The target is a PPC domain-containing protein from Pseudomonadota.

Target sequence: MTLHANDTTTRDDHTPPIHVEEGRLGKLVMARLKPNQDLTESVEALCRQHGMKTAIVRGAIGSLIDAHLQYATPNGPREMEINGPGVEILNVFGEIGFSDGRGNPHPLQGVVADTDGKIFAGRFVRGANLSFITIEITLQEWVAVKQQEAVPA

Starting minibinder sequence: SLEYKEAVAELKELVEEVIPELEEEYKGLDFSKPEDVKEFFKFVFGALSDWIDDNPGLAEQFVSYLLVEVAKPGRTVADMAKAMVEFVEMQ

All structures and binding outcomes here are predicted by computation, and none has been measured.

## Design 1: position 38

The replacement p.Lys38Met removes a charge from binder helix 2. The lysine lies against target Ile65, Asp66, Gly84 and Pro85, forms salt bridges with Asp66 and Glu81, and hydrogen-bonds to Asn83.

This design ranks far lower than the starting sequence, which remains the current lead. No reliable complex is predicted. Methionine offers similar reach without the charged tip, so the lysine's polar interactions probably matter.

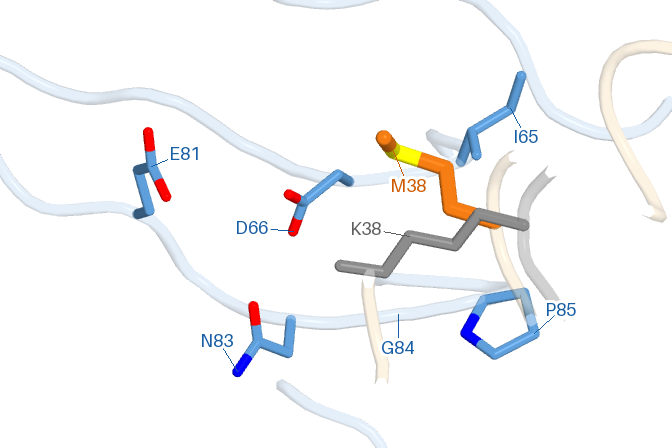
Binder p.Lys38Met, old side chain in gray and new in orange, with target Ile65, Asp66, Glu81, Asn83, Gly84 and Pro85 in blue. In every panel, a dashed line is a polar contact in that particular model; only those that persist from model to model count as bonds in the text.

## Design 2: positions 18, 46 and 68

In p.Val18Ile/p.Gly46Asn/p.Val68Gly, neither valine has a lasting target contact, while binder Gly46 grazes target Pro35 and Asn36.

The combination ranks far lower, and the binder cannot be placed with confidence. A side chain at position 46 may crowd the target loop, but that replacement is not tested alone.

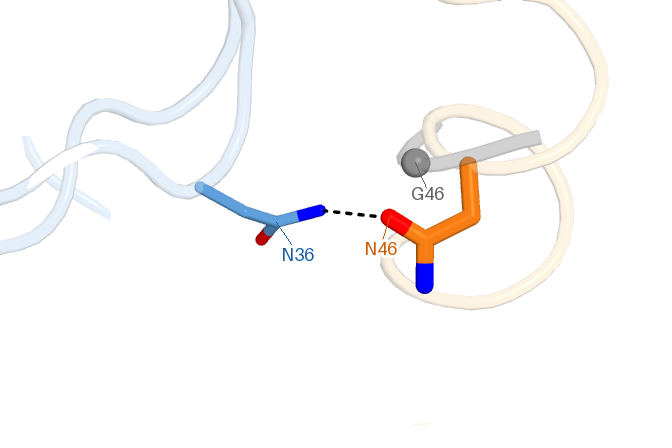
Binder p.Gly46Asn beside target Asn36.

## Design 3: position 63

Binder Val63, in helix 3, rests on target Phe132 and Ile133, and p.Val63Asn makes it polar.

The design ranks about level with the current lead and is not kept. Asparagine meets the same residues, suggesting that this contact need not be strictly hydrophobic.

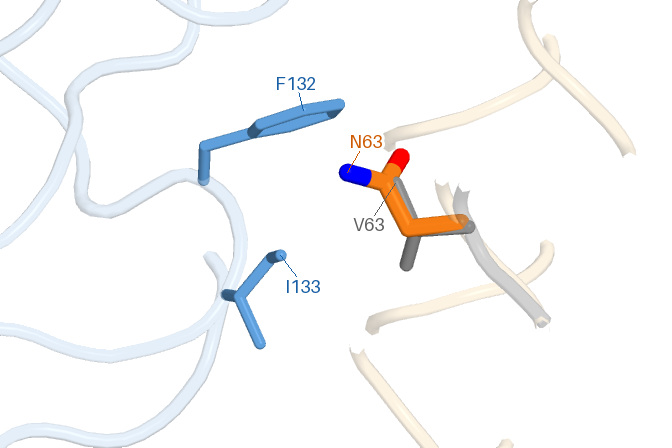
Binder p.Val63Asn with target Phe132 and Ile133.

## Design 4: positions 42, 45 and 53

The replacements p.Lys42Glu/p.Phe45Tyr/p.Asp53Phe all fall in helix 2. Binder Lys42 touches target Ile65 and has a backbone hydrogen bond with Asn36, while binder Phe45 sits against target Pro35 and Phe132. Binder Asp53 contacts target Lys34 and holds Arg32 through a salt bridge and a backbone hydrogen bond.

Together they rank far lower, yielding no dependable binding arrangement. The reversed charge, the added hydroxyl and the lost salt bridge could each contribute.

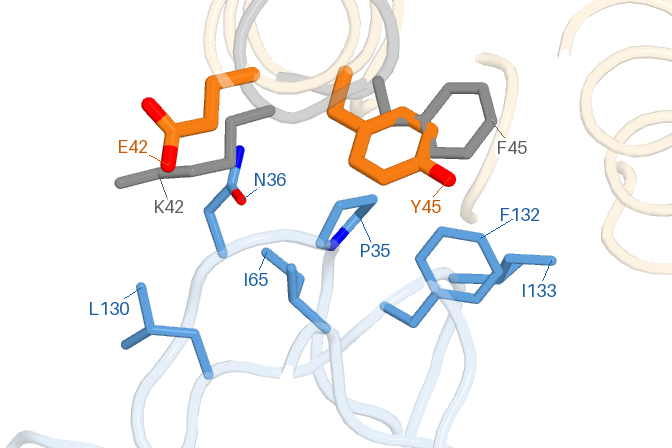
Binder p.Lys42Glu/p.Phe45Tyr among target Pro35, Asn36, Ile65, Leu130, Phe132 and Ile133.

## Design 5: position 63

With p.Val63Ile, the binder side chain facing target Phe132 and Ile133 gains a carbon.

The result ranks far lower than the current lead. No trustworthy complex emerges, so there are no contacts to explain the drop. Since valine and asparagine both fit, the limit may be one of shape or bulk.

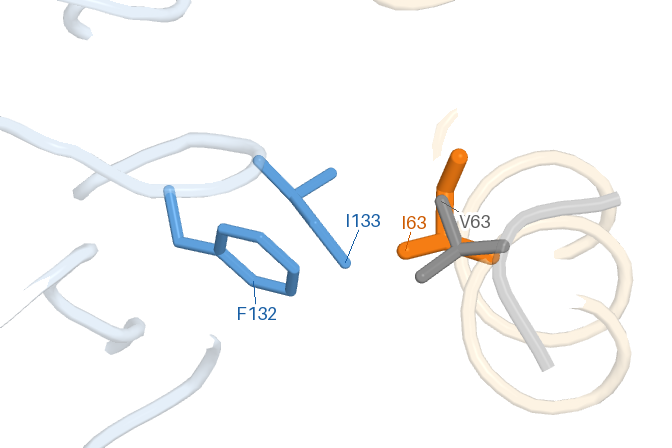
Binder p.Val63Ile next to target Phe132 and Ile133.

## Design 6: position 68

Here p.Val68Gly appears alone, removing a helix 3 side chain that has no consistent contact with the target.

The ranking is essentially unchanged, and the current lead stays. Glycine makes no lasting contact either. This replacement by itself therefore does not account for the fall in design 2.

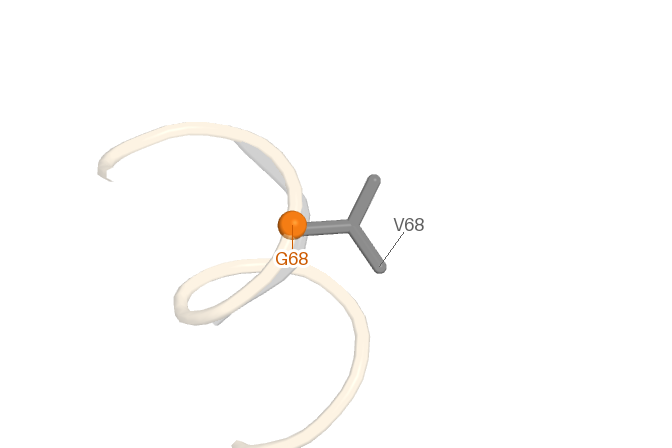
Binder p.Val68Gly, with no target residue near enough to draw.

## Design 7: position 45

The replacement p.Phe45Trp enlarges the binder ring that lies against target Pro35 and Phe132.

It ranks lower than the current lead. Tryptophan keeps both partners and finds no new ones, so its extra bulk may simply be awkward to fit between these target loops.

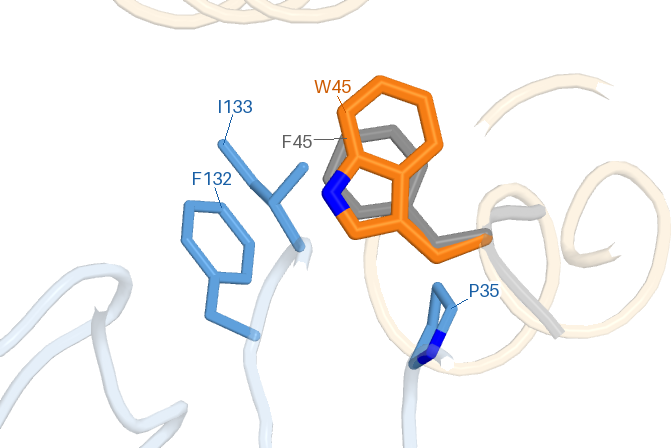
Binder p.Phe45Trp with target Pro35, Phe132 and Ile133.

## Design 8: position 45

Taken alone, p.Phe45Tyr adds a hydroxyl to the same ring beside target Pro35 and Phe132.

This design ranks far lower, with no convincing placement on the target. The rigid ring may push its hydroxyl where it lacks room or a partner. This replacement could be enough to explain design 4, though that does not clear the other two.

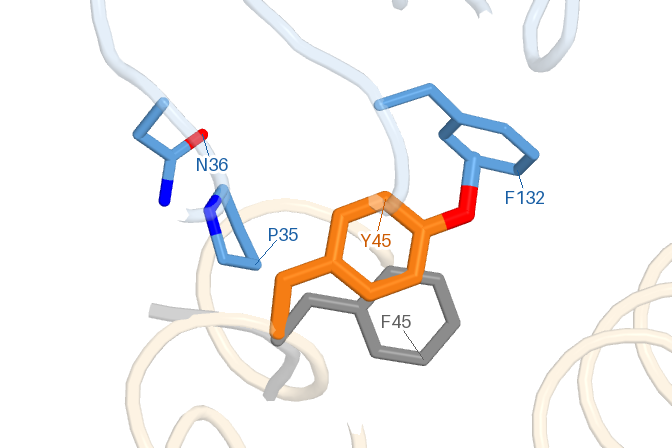
Binder p.Phe45Tyr near target Pro35, Asn36 and Phe132.

## Design 9: positions 20, 67 and 75

In p.Pro20Ala/p.Leu67Val/p.Arg75Ala, binder Leu67 in helix 3 only brushes target Pro85. Binder Pro20, in helix 1, and Arg75, in a loop, have no persistent target contacts.

The design ranks higher and becomes the current lead. Binder Val67 sits against target Pro85 and Phe132, and the alanines stay out of the interface. Elsewhere, binder Pro34 meets target Asn83 and binder Lys42 meets target Leu130, while binder Lys38 loses its hydrogen bond to target Asn83. The new packing might help, as might removing a proline from a helix, but no single replacement can take the credit.

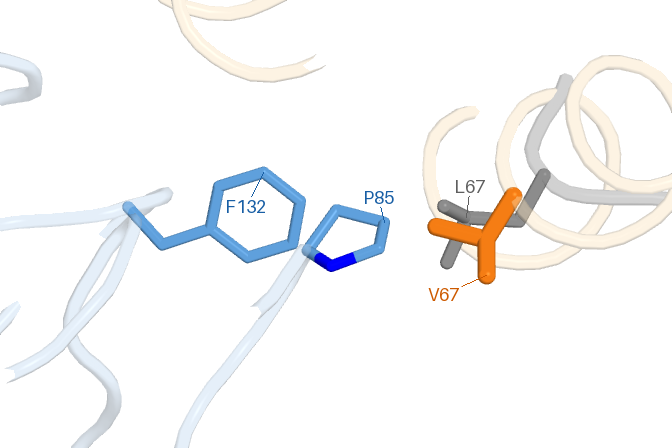
Binder p.Leu67Val with target Pro85 and Phe132.

## Design 10: position 53

The replacement p.Asp53Asn swaps an acid for an amide of similar shape. The binder's aspartate touches target Lys34 and makes a salt bridge and a backbone hydrogen bond with target Arg32.

Against the current lead, it ranks far lower. Asparagine keeps the backbone bond and the packing, but an ordinary hydrogen bond takes the place of the salt bridge. The packing gained on target Asn83, Leu130 and Pro85 in design 9 disappears, and binder Lys38 again bonds to target Asn83. A negative charge facing target Arg32 seems to be important.

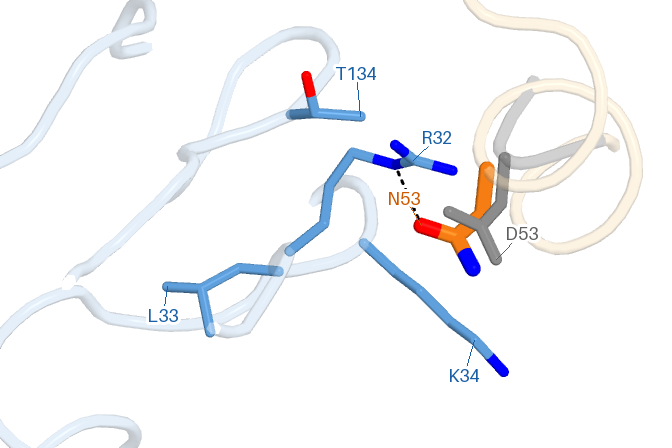
Binder p.Asp53Asn beside target Arg32, Leu33, Lys34 and Thr134.

## Design 11: position 45

With p.Phe45Asn, a small amide replaces the binder ring that contacts target Pro35 and Phe132.

This ranks higher and is carried forward as the current lead. Asparagine still touches both residues, adds packing and a hydrogen bond with target Asn36, and hydrogen-bonds to the backbone of target Ser131 and Phe132. The site apparently offers polar groups in a confined space, which would also fit the poorer showing of tryptophan and tyrosine.

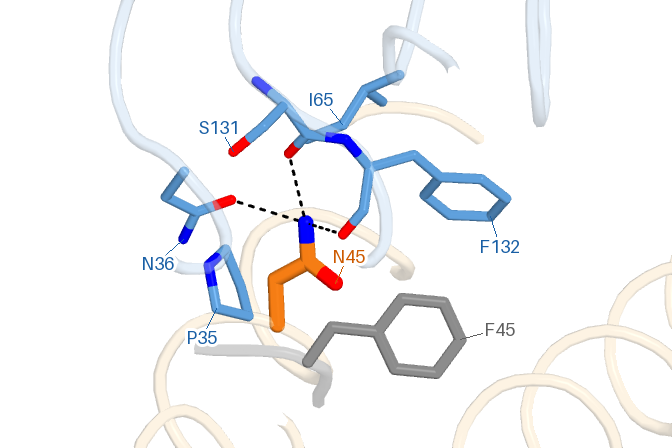
Binder p.Phe45Asn among target Pro35, Asn36, Ile65, Ser131 and Phe132.

## Design 12: position 67

The replacement p.Val67Leu restores the starting residue where the binder's valine leans on target Pro85 and Phe132.

The design ranks higher and takes over as the current lead. Leucine contacts only Phe132, and binder Lys38 regains its hydrogen bond to target Asn83. That bond also returns in design 10, so it is a weak explanation. Leucine may suit the helix better than valine does, and the gain in design 9 may owe more to one or both alanines, although position 45 has changed since then.

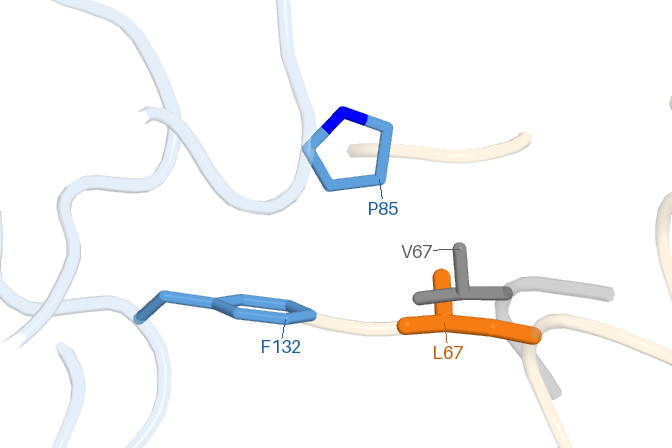
Binder p.Val67Leu alongside target Pro85 and Phe132.

## Design 13: positions 18, 23 and 45

In p.Val18Ile/p.Glu23Gly/p.Asn45Phe, the first two residues lie in helix 1 without stable target contacts. In the current lead, binder Asn45 touches target Pro35 and hydrogen-bonds to the backbone of Phe132.

The trio ranks far lower. Phenylalanine contacts target Pro35, Phe132 and Ile133 but cannot make that hydrogen bond, and the other two positions remain uninvolved. Losing the bond probably hurts, in keeping with design 11, though the helix 1 replacements, especially the flexible glycine, may add to the cost.

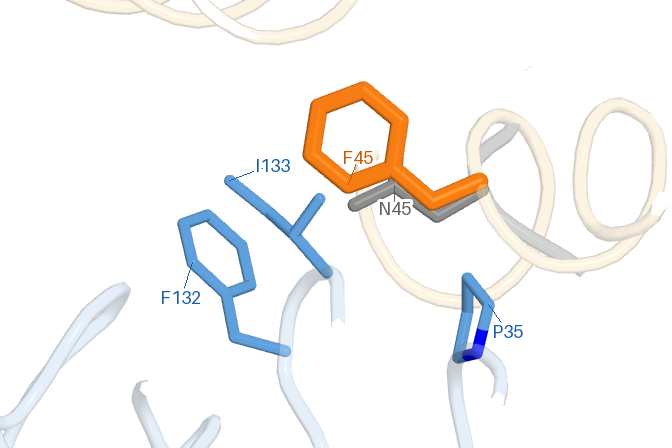
Binder p.Asn45Phe with target Pro35, Phe132 and Ile133.

## Design 14: positions 42, 53 and 60

This design carries p.Lys42Gln/p.Asp53Thr/p.Glu60Leu. Binder Lys42 contacts target Asn36 and Ile65, binder Asp53 pairs with target Arg32 and touches Lys34, and binder Glu60 in helix 3 just reaches target Ile133.

It ranks far lower than the current lead. Glutamine preserves the lysine's contacts, leucine settles against target Ile133, and binder Asn45 regains packing and a hydrogen bond with target Asn36. Threonine keeps the aspartate's backbone bond and packing but loses the salt bridge. Given design 10, that loss is the likeliest cause, although it is not isolated here.

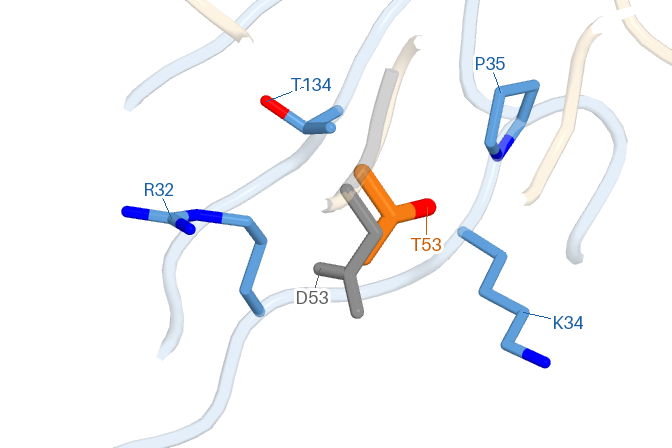
Binder p.Asp53Thr near target Arg32, Lys34, Pro35 and Thr134.

## Design 15: position 50

Binder Asp50, in helix 2, forms a salt bridge with target Lys34, and p.Asp50Glu lengthens it by a carbon.

The two designs rank about equally, so aspartate stays. Glutamate keeps the bridge and also lies along the lysine, whose flexibility probably accommodates either length.

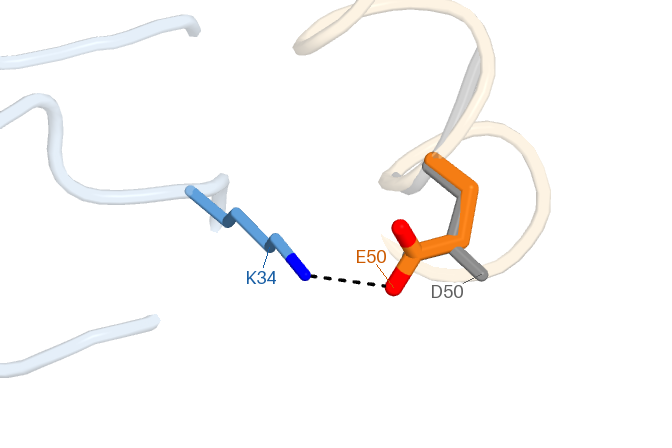
Binder p.Asp50Glu beside target Lys34.

## Design 16: position 35

The replacement p.Glu35Arg reverses the charge of a binder helix 2 residue that sits near the similarly negative target Asp66.

The ranking hardly moves, and the current lead is retained. The like-charge pairing is gone, but arginine forms no lasting target contact. Any repulsion from the glutamate is probably minor.

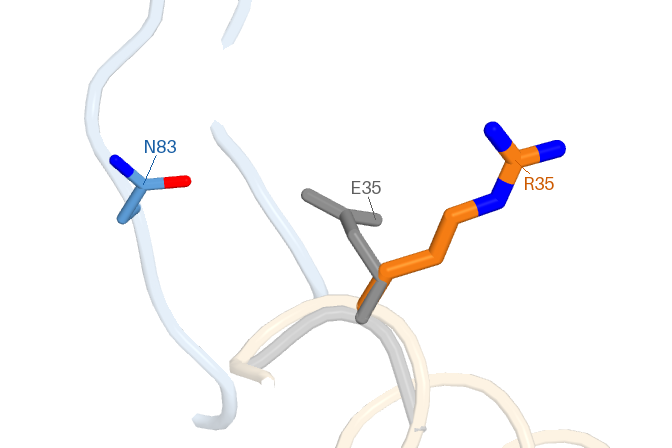
Binder p.Glu35Arg with target Asn83.

## The final design and what the target favors

Design 12 is the best overall. It carries p.Pro20Ala/p.Phe45Asn/p.Arg75Ala, ranks far higher than the starting sequence, and has a confidently predicted interface.

Final minibinder sequence: SLEYKEAVAELKELVEEVIAELEEEYKGLDFSKPEDVKEFFKFVNGALSDWIDDNPGLAEQFVSYLLVEVAKPGATVADMAKAMVEFVEMQ

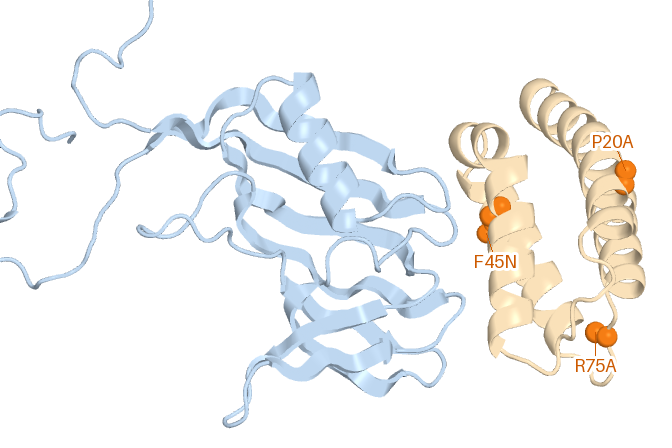
The whole final complex, with the target in pale blue, the binder in pale orange and the side chains that differ from the start as orange spheres.

The predictions favor a binder whose helix 2 presents complementary charges at both ends of the interface: Lys38 toward target Asp66, and Asp53 toward target Arg32. Either acid serves at binder position 50, opposite target Lys34. Between these, binder position 45 does best as asparagine, a small polar side chain that can hydrogen-bond to the backbone of target Phe132.

Nonpolar packing completes the modelled interface. Binder Val37, Phe41 and Ile52, none of them varied here, together cover target Pro85, Phe132, Pro35 and Ile133. From helix 3, leucine is preferred to valine at binder position 67, and position 63 accepts a compact valine or asparagine.

The predictions argue against neutralizing binder Lys38 or Asp53, placing isoleucine at position 63, or putting an aromatic ring at position 45, especially tyrosine or tryptophan.